Q: The target is a DUF6471 domain-containing protein from Pseudomonadota, possibly a single domain of it: MITQPDWTERASRYLKAELKRQGVTYDDLAARLNAIGFQETKASISNKISRGAFTAAFFLAALHVAGAQVVRIDDA

The starting binder is a 121-residue nanobody: QVQLVESGGGLVQAGGSLRLSCAASGFTYEPIAMWWYRQAPGKEREWVAAIRVEDGIIWYADSVKGRFTISRDNAKNTVYLQMNSLKPEDTAVYYCNVLEKGPFFRYKEYWGQGTQVTVSA

Modelled complex:
């Protein structure tokens, strides 16, 4: 049985992996997200990513400003 | 076509100053943010400073805070980076980067070719 905590861990791992693939640090991500209207710091991003319980809006925006164009569910 | 042209790089002694410029043109939509990044040989690209076009809010990386100043000339669509108290560790190729807001919440990113900054001891 796959539970909600398992999915938060998958989301956390997915976002971490993509940021590393794109060469985007948490400082950089915060600056990119804030440019489009978010209010993030390095610490707030680290906490959100660690917990994996970020909003879908945060997830999609973070991936987008980091340079990802496609989310592949099978890769998560 | 969008073009970003950096200038103002060069060789300077430690403790010196340089002012970088990035002239941007050719946008289909209005740019919403402009950044400076840098990359030293053998290192990953590092974010340096950002300015949001709408309200002029500014962010700096901790490593440059208090020494570097980003600014923008609204009339010329040009962003500047004033670099003071330069250190050998600031040696890098500096890149201008611009975010354009496209349709359907698609943001498009453009990069300049970079300008070399070399700070001698």
């Amino acid at each position: 049985m796959i539970t909600q905590p398992d999915w938060t861990e998958r989301a956390s791992r997915y976002l971490k992996a993509e940021l590393k693939r794109q060469g985007v640090t948490y400082d950089d991500l915060a600056a990119r997200l804030n440019a489009i209207g978010f209010q993030e710091t390095k610490a707030s991003i680290s906490n959100k990513i660690s917990r994996g319980a970020f909003t879908a809006a945060f997830f999609l925006a973070a991936l987008h400003v980091a340079g990802a164009q496609v989310v592949r569910i099978d890769d998560a | 076509q969008v073009q970003l042209v950096e200038s103002g790089g060069g060789l300077v002694q430690a403790g010196g100053s340089l002012r970088l410029s990035c002239a941007a043109s050719g946008f289909t939509y209005e740019p919403i943010a402009m950044w400076w990044y840098r990359q030293a040989p053998g290192k990953e690209r590092e974010w340096v400073a950002a300015i949001r076009v709408e309200d002029g809010i500014i962010w700096y990386a901790d490593s440059v805070k208090g020494r570097f100043t980003i600014s923008r000339d609204n009339a010329k669509n040009t962003v500047y980076l004033q670099m003071n108290s330069l250190k050998p560790e600031d040696t890098a190729v500096y890149y201008c980067n611009v975010l354009e807001k496209g349709p359907f919440f698609r943001y498009k990113e453009y990069w300049g070719q970079g300008t070399q900054v070399t700070v001698s001891a």

How does it sit on the target?

A: It has no dependable placement yet. Every structure and change in binding here is computed, not measured. Each mutant is compared with the reference, the best design so far. Swaps are always in the binder, and numbering runs sequentially along each chain rather than following an antibody scheme.

Q: What is the predicted verdict on W35Q/L99Y/Y107T/E109D?

A: Unfavourable; modelled binding goes down. The swaps replace a CDR1 tryptophan and alter CDR3, but neither design settles convincingly on the target, so contacts cannot explain the drop.

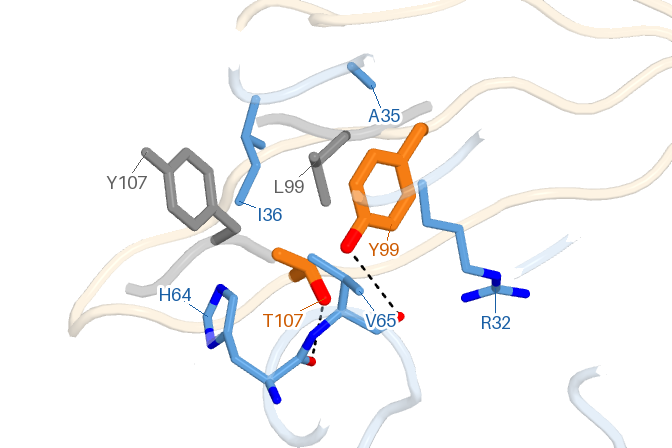
Y107T and L99Y with target Arg32, Ile36 and His64, showing old side chains in gray, new ones in orange and target residues in blue. Only one of the repeated predictions is pictured each time, with dashes for its possible hydrogen bonds; the text follows the consensus of the predictions, so the two can differ.

Q: Is I32V/E54S/F105A/E109D expected to bind more tightly or more loosely than the start?

A: More tightly, and it becomes the reference. A defined pose emerges, with Asp109 in CDR3 forming a salt bridge to target Arg32. Val32 in CDR1 grazes target Ala35, Ala105 in CDR3 brushes target His64, and Ser54 in CDR2 makes no lasting contact. The charge pairing plausibly helps, but the previous mutant also carries E109D, and no swap is isolated.

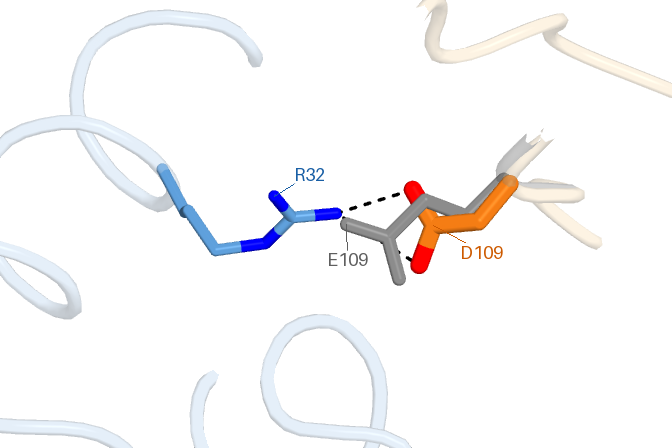
E109D with target Arg32.

Q: Would W35L/R52H/R106K tighten or loosen the predicted grip?

A: Loosen it. In the reference, binder Trp35 lies against target Arg32 and Ala35. Arg52 in CDR2 also meets that alanine and hydrogen-bonds to the backbone of target Asn34, while binder Arg106 skims target His64. The mutant's placement is uncertain, but leucine offers less surface than tryptophan, and histidine may lack arginine's reach.

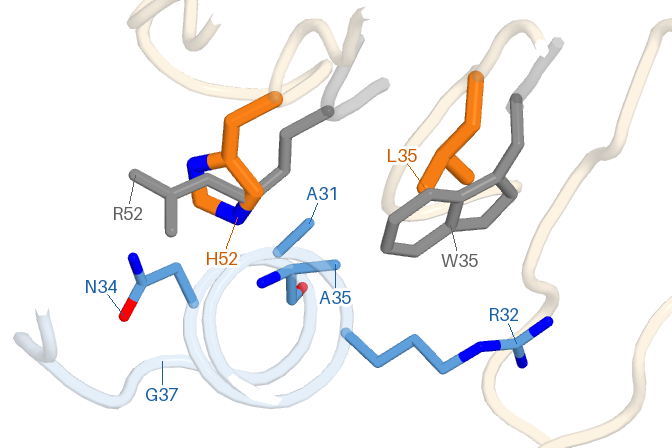
R52H and W35L with target Arg32, Asn34 and Ala35.

Q: Would V32M/W59G/Y107V/D109N disrupt binding?

A: Yes, predicted binding is badly disrupted, and no clear pose remains. In the reference, Trp59 in CDR2 rests on target Asn34, while Tyr107 in CDR3 nestles against target Ile36 and His64, with a backbone hydrogen bond to the latter. Both aromatic side chains go, along with the charge on binder Asp109, so several losses probably add up.

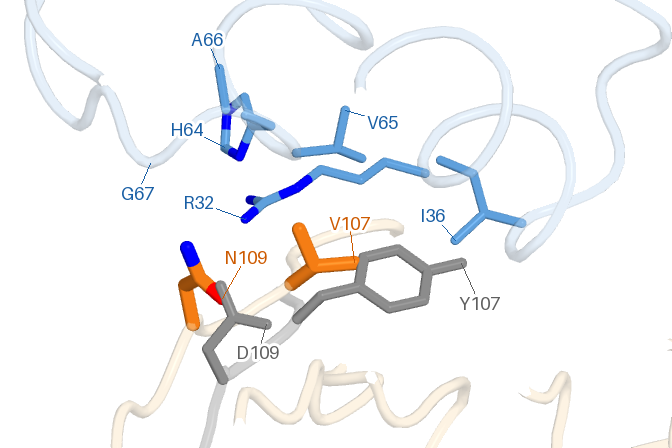
Y107V and D109N with target Arg32, Ile36 and His64.

Q: What is the computed effect of N97H/L99Y/D109G?

A: Negative. All three CDR3 positions meet target Arg32 in the reference: Asn97 through a hydrogen bond, Leu99 through a light touch and Asp109 through the salt bridge. Adding rings while removing the acid may spoil that arginine's surroundings, though the new contacts are unresolved.

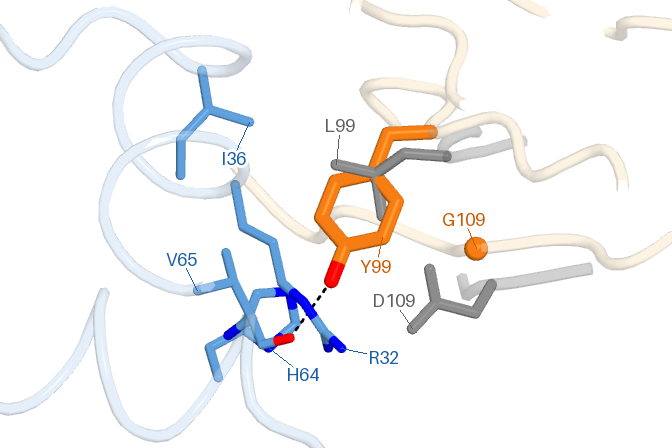
L99Y and D109G with target Arg32, Ile36 and Val65.

Q: In the model, does R52K/A105S/Y107A tighten or loosen the complex?

A: It loosens it greatly, leaving no reliable pose. Alanine cannot cover target Ile36 and His64 as binder Tyr107 does. Lysine keeps the charge of binder Arg52 but lacks its flat, hydrogen-bonding guanidinium group. Either loss could matter.

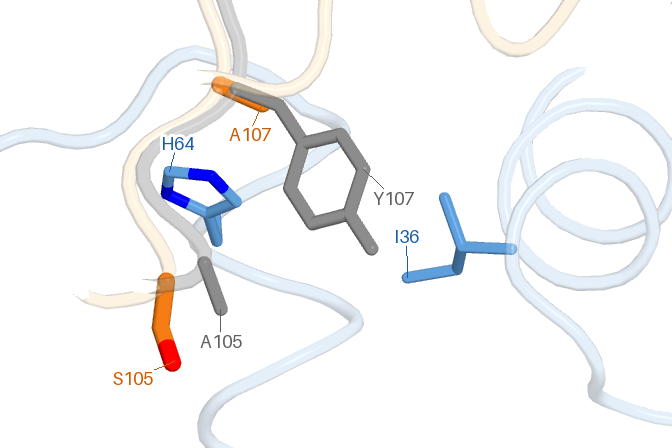
Y107A and A105S with target Ile36 and His64.

Q: What verdict would you give V32A/A33S/Y107S/D109N?

A: Very unfavourable; predicted binding falls sharply. Binder Val32 and Ala33 only graze target Ala35, so the likelier causes are the lost tyrosine packing and the lost salt bridge. The mutant is too poorly placed to confirm that.

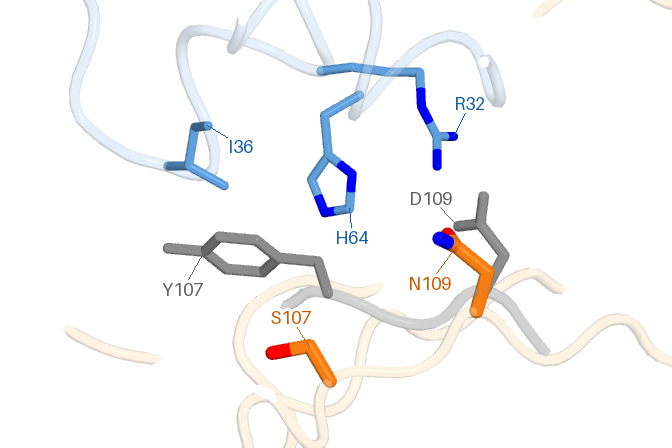
Y107S and D109N, laid onto the reference pose, with target Arg32, Ile36 and His64.

Q: Relative to the reference, is V32F/D109R a tighter or looser binder?

A: Looser, by prediction. A positive side chain replaces the acid paired with target Arg32, which could turn attraction into repulsion. Phenylalanine also adds bulk near target Ala35, and neither new residue can be located with confidence.

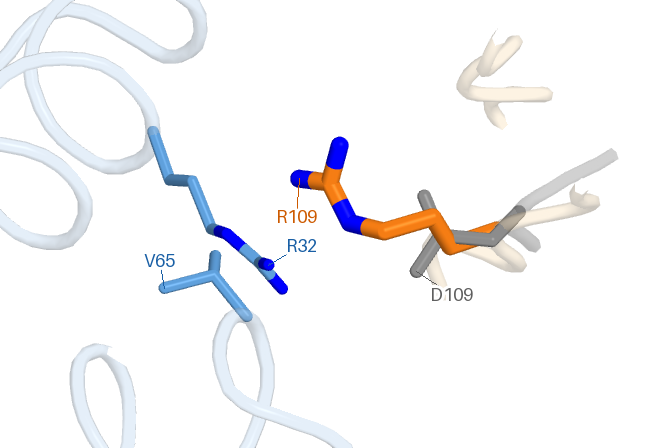
D109R with target Arg32 and Val65.

Q: What would V32W/W35K do to the grip?

A: Loosen it a great deal in the model, where the pose becomes unclear. Lysine trades the broad ring lying on target Arg32 and Ala35 for a flexible chain charged like the arginine. A new tryptophan elsewhere in CDR1 apparently does not compensate.

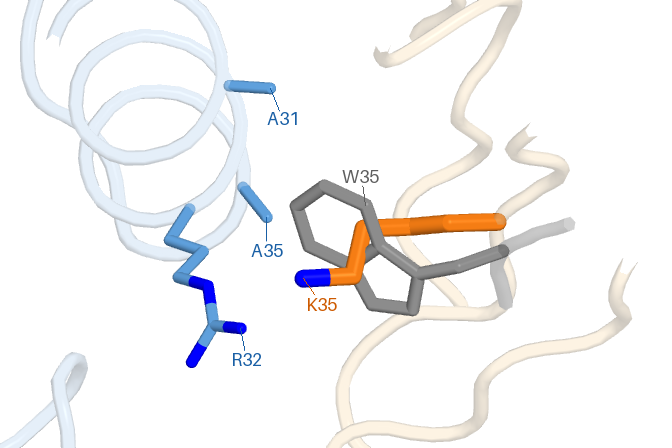
W35K with target Ala31, Arg32 and Ala35.

Q: Is V32F/N97K/R106L/D109A expected to disrupt binding?

A: Yes, severely. Target Arg32 loses its polar partners, binder Asn97 and Asp109, and may face a lysine instead. That is a plausible electrostatic penalty, although four swaps and no settled pose leave the cause open.

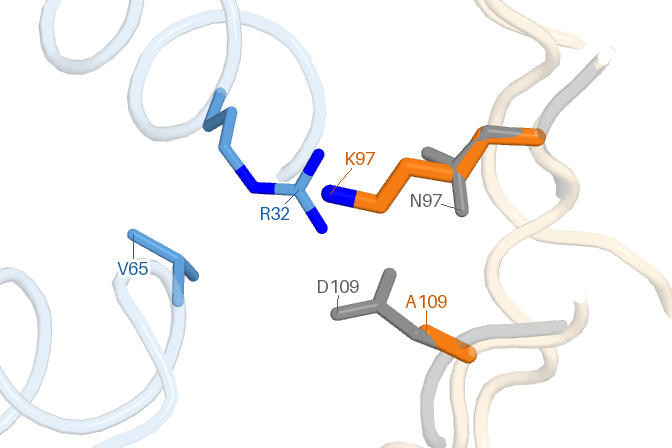
N97K and D109A, laid onto the reference pose, with target Arg32 and Val65.

Q: Briefly, how does N97V/L99Y/R106Y affect predicted binding?

A: Negatively. Valine's side chain cannot make the hydrogen bond that binder Asn97 forms with target Arg32, and tyrosine may be too bulky where binder Leu99 brushes target Arg32 and Ile36. With the placement in doubt, the part played by R106Y is unreadable.

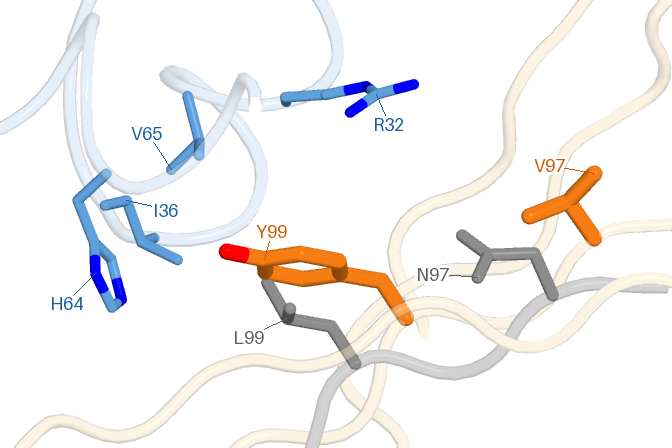
L99Y and N97V with target Arg32, Ile36 and Val65.

Q: Does W35Y/W59V/A105S/Y107N tighten or loosen the modelled complex?

A: It loosens it markedly. Binder Trp35, Trp59 and Tyr107 together cover target Arg32, Asn34, Ala35, Ile36 and His64, and each becomes smaller. Reduced packing probably explains why no firm pose survives.

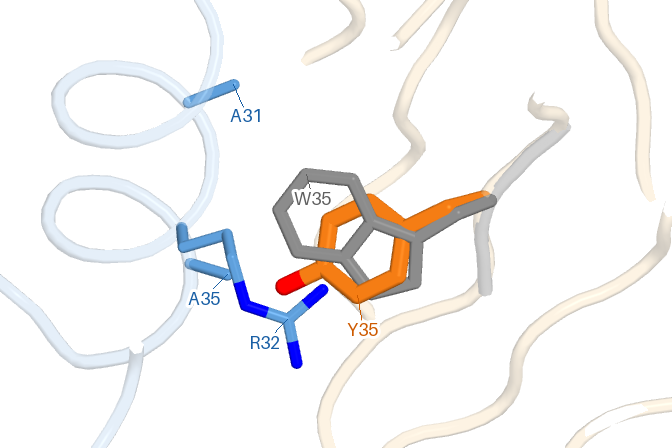
W35Y, laid onto the reference pose, with target Ala31, Arg32 and Ala35.

Q: What is the verdict on G56S/L99M?

A: Favourable; predicted binding goes up, and this mutant becomes the reference. Where binder Leu99 only brushes target Arg32 and Ile36, Met99 settles against target Val65. Position 56 in CDR2 has no stable contact before or after. Methionine's longer, flexible, nonpolar chain is the likelier contributor, though the swaps come together. The gain arrives despite binder Asn97 losing its hydrogen bond to target Arg32.

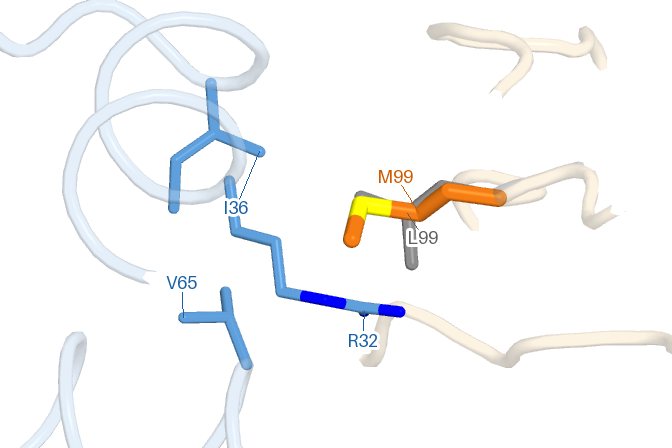
L99M with target Arg32, Ile36 and Val65.

Q: Against that reference, is W35Y/W59Y/M99W/D109E tighter or looser?

A: Far looser, as modelled, with no trustworthy pose. Tyrosines shrink the rings lying on target Arg32, Asn34 and Ala35, tryptophan adds rigid bulk near target Val65, and glutamate lengthens the salt-bridging acid. Three swaps keep their chemical class, which suggests that exact size and shape matter.

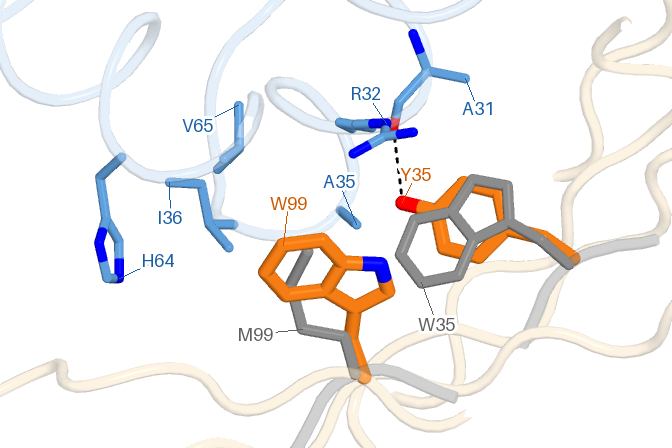
W35Y and M99W with target Arg32, Ala35 and Val65.

Q: Would R52K/W59L strengthen or weaken the computed grip?

A: Weaken it substantially. Both CDR2 residues hold target Asn34 in the reference, Arg52 by bonding to its backbone and Trp59 by lying against it. The mutant has no clear placement, suggesting that positive charge and hydrophobicity alone cannot replace this pair.

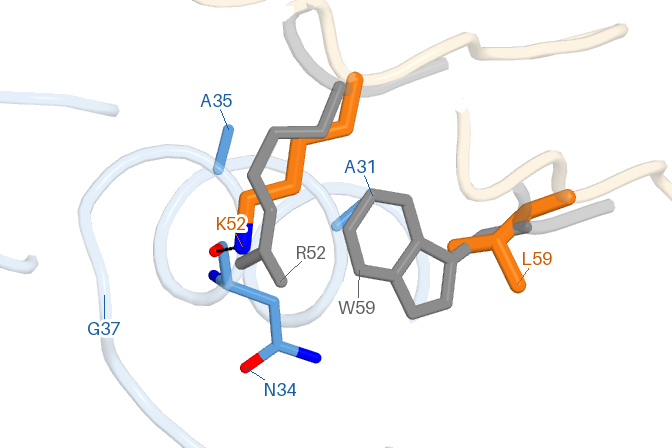
R52K and W59L with target Ala31, Asn34 and Ala35.

Q: Would G102L/R106Y/Y107R disrupt binding?

A: No, it greatly enhances predicted binding and becomes the reference. Binder Tyr106 takes over the role of Tyr107, packing against target Ile36 and His64 with a backbone hydrogen bond to the histidine, which the old Arg106 only skims. Binder Leu102 and Arg107 make no persistent contact.

CDR3 seems to shift by one residue. Its Met99 and Lys108 now press against target Arg32, despite the lysine's like charge, and its Asp109 loses the salt bridge. The earlier Tyr107 replacements may fare poorly because they supply no substitute ring, but the contacts do not fully explain so large a gain.

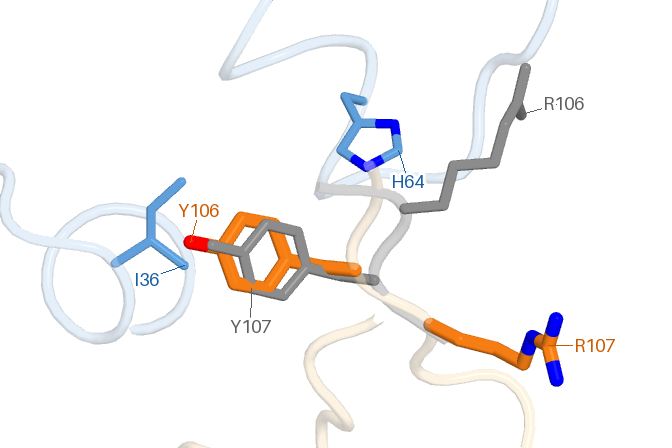
R106Y and Y107R with target Ile36 and His64, the old binder laid onto the new pose.

Q: What is the predicted effect of W59Q/A105Y?

A: Negative. The pose holds, with binder Gln59 touching target Ala31 and hydrogen-bonding to target Asn34, while binder Tyr105 meets target His64 more fully than alanine does. Those contacts do not explain the drop. Perhaps tryptophan's broad face is worth more than a hydrogen bond that must compete with water.

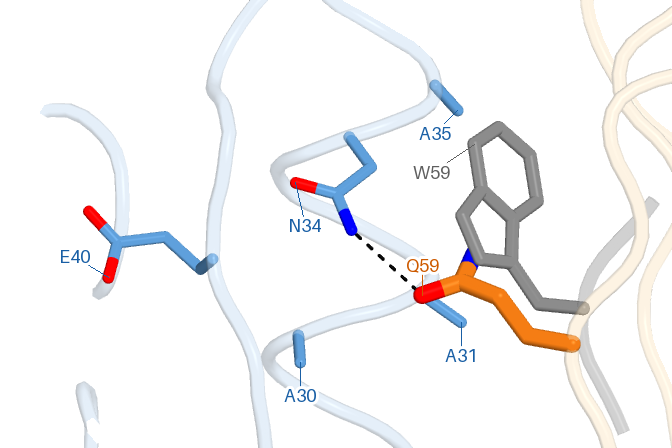
W59Q with target Ala31 and Asn34.

Q: In the model, does A33R/Y106E tighten or loosen the complex?

A: It loosens it drastically, and the pose becomes uncertain. Glutamate puts a charge where binder Tyr106 covers target Ile36 and His64, and arginine may not fit where binder Ala33 grazes target Ala35. Either could be responsible.

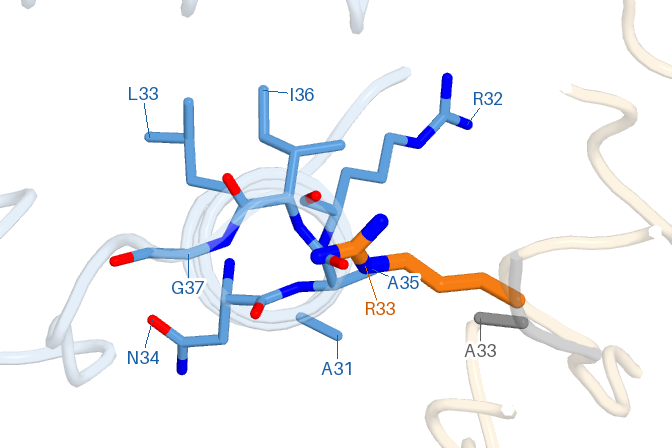
A33R, laid onto the reference pose, with target Asn34, Ala35 and Ile36.

Q: What verdict would you give R52L/W59L/A105W/K108R?

A: Strongly unfavourable; predicted binding drops steeply. The leucines remove the side chain that bonds to the backbone of target Asn34 and the ring that rests on that residue. The CDR3 swaps add bulk near target His64 and Arg32, but without a credible pose their share is unknown.

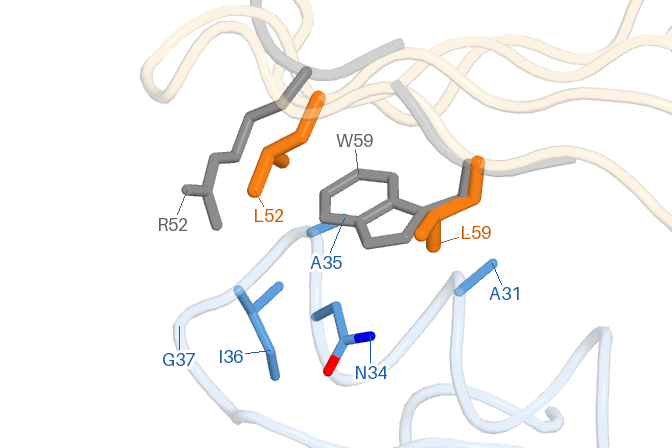
R52L and W59L, laid onto the reference pose, with target Asn34 and Ala35.

Q: Which design comes out best overall?

A: The one combining I32V/E54S/F105A/E109D, G56S/L99M and G102L/R106Y/Y107R. It is predicted to bind far better than the start, with moderate confidence in its interface.

Its sequence is: QVQLVESGGGLVQAGGSLRLSCAASGFTYEPVAMWWYRQAPGKEREWVAAIRVSDSIIWYADSVKGRFTISRDNAKNTVYLQMNSLKPEDTAVYYCNVMEKLPFAYRKDYWGQGTQVTVSA

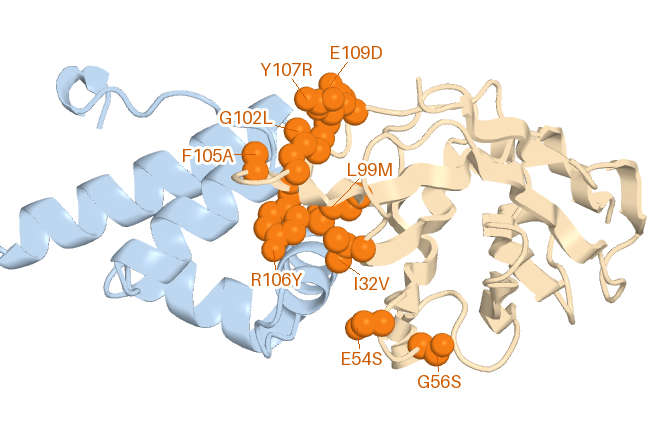
The whole final complex, with the target pale blue, the binder pale orange and side chains that differ from the start as orange spheres.

Q: What does this target want from a binder?

A: The predictions favour broad side chains covering the target's helical surface from Asp27 to Ile36, together with its His64 and Val65. Binder Trp35 lies on target Arg32 and Ala35, while binder Arg52 and Trp59 supply a long hydrogen-bond donor and a large ring at target Asn34. The framework contributes too, although no swap probes it: binder Tyr37 hydrogen-bonds to target Asp28 and Arg32, and binder Trp47 covers target Asp27, Asp28 and Ala31.

In CDR3, they favour a flexible, nonpolar methionine at 99 against target Arg32 and Val65, and a tyrosine against target Ile36 and His64, presented from 106 in the best design. Polar pairing with target Arg32 from this loop appears negotiable, since that design lacks the salt bridge and tolerates binder Lys108 alongside the arginine.

They disfavour mutants that shrink binder Trp35 or Trp59, replace Arg52, put a bulky ring at 99, or remove the contacting CDR3 tyrosine without supplying another. Every mutant combines swaps, so each of these preferences is an inference from recurring patterns.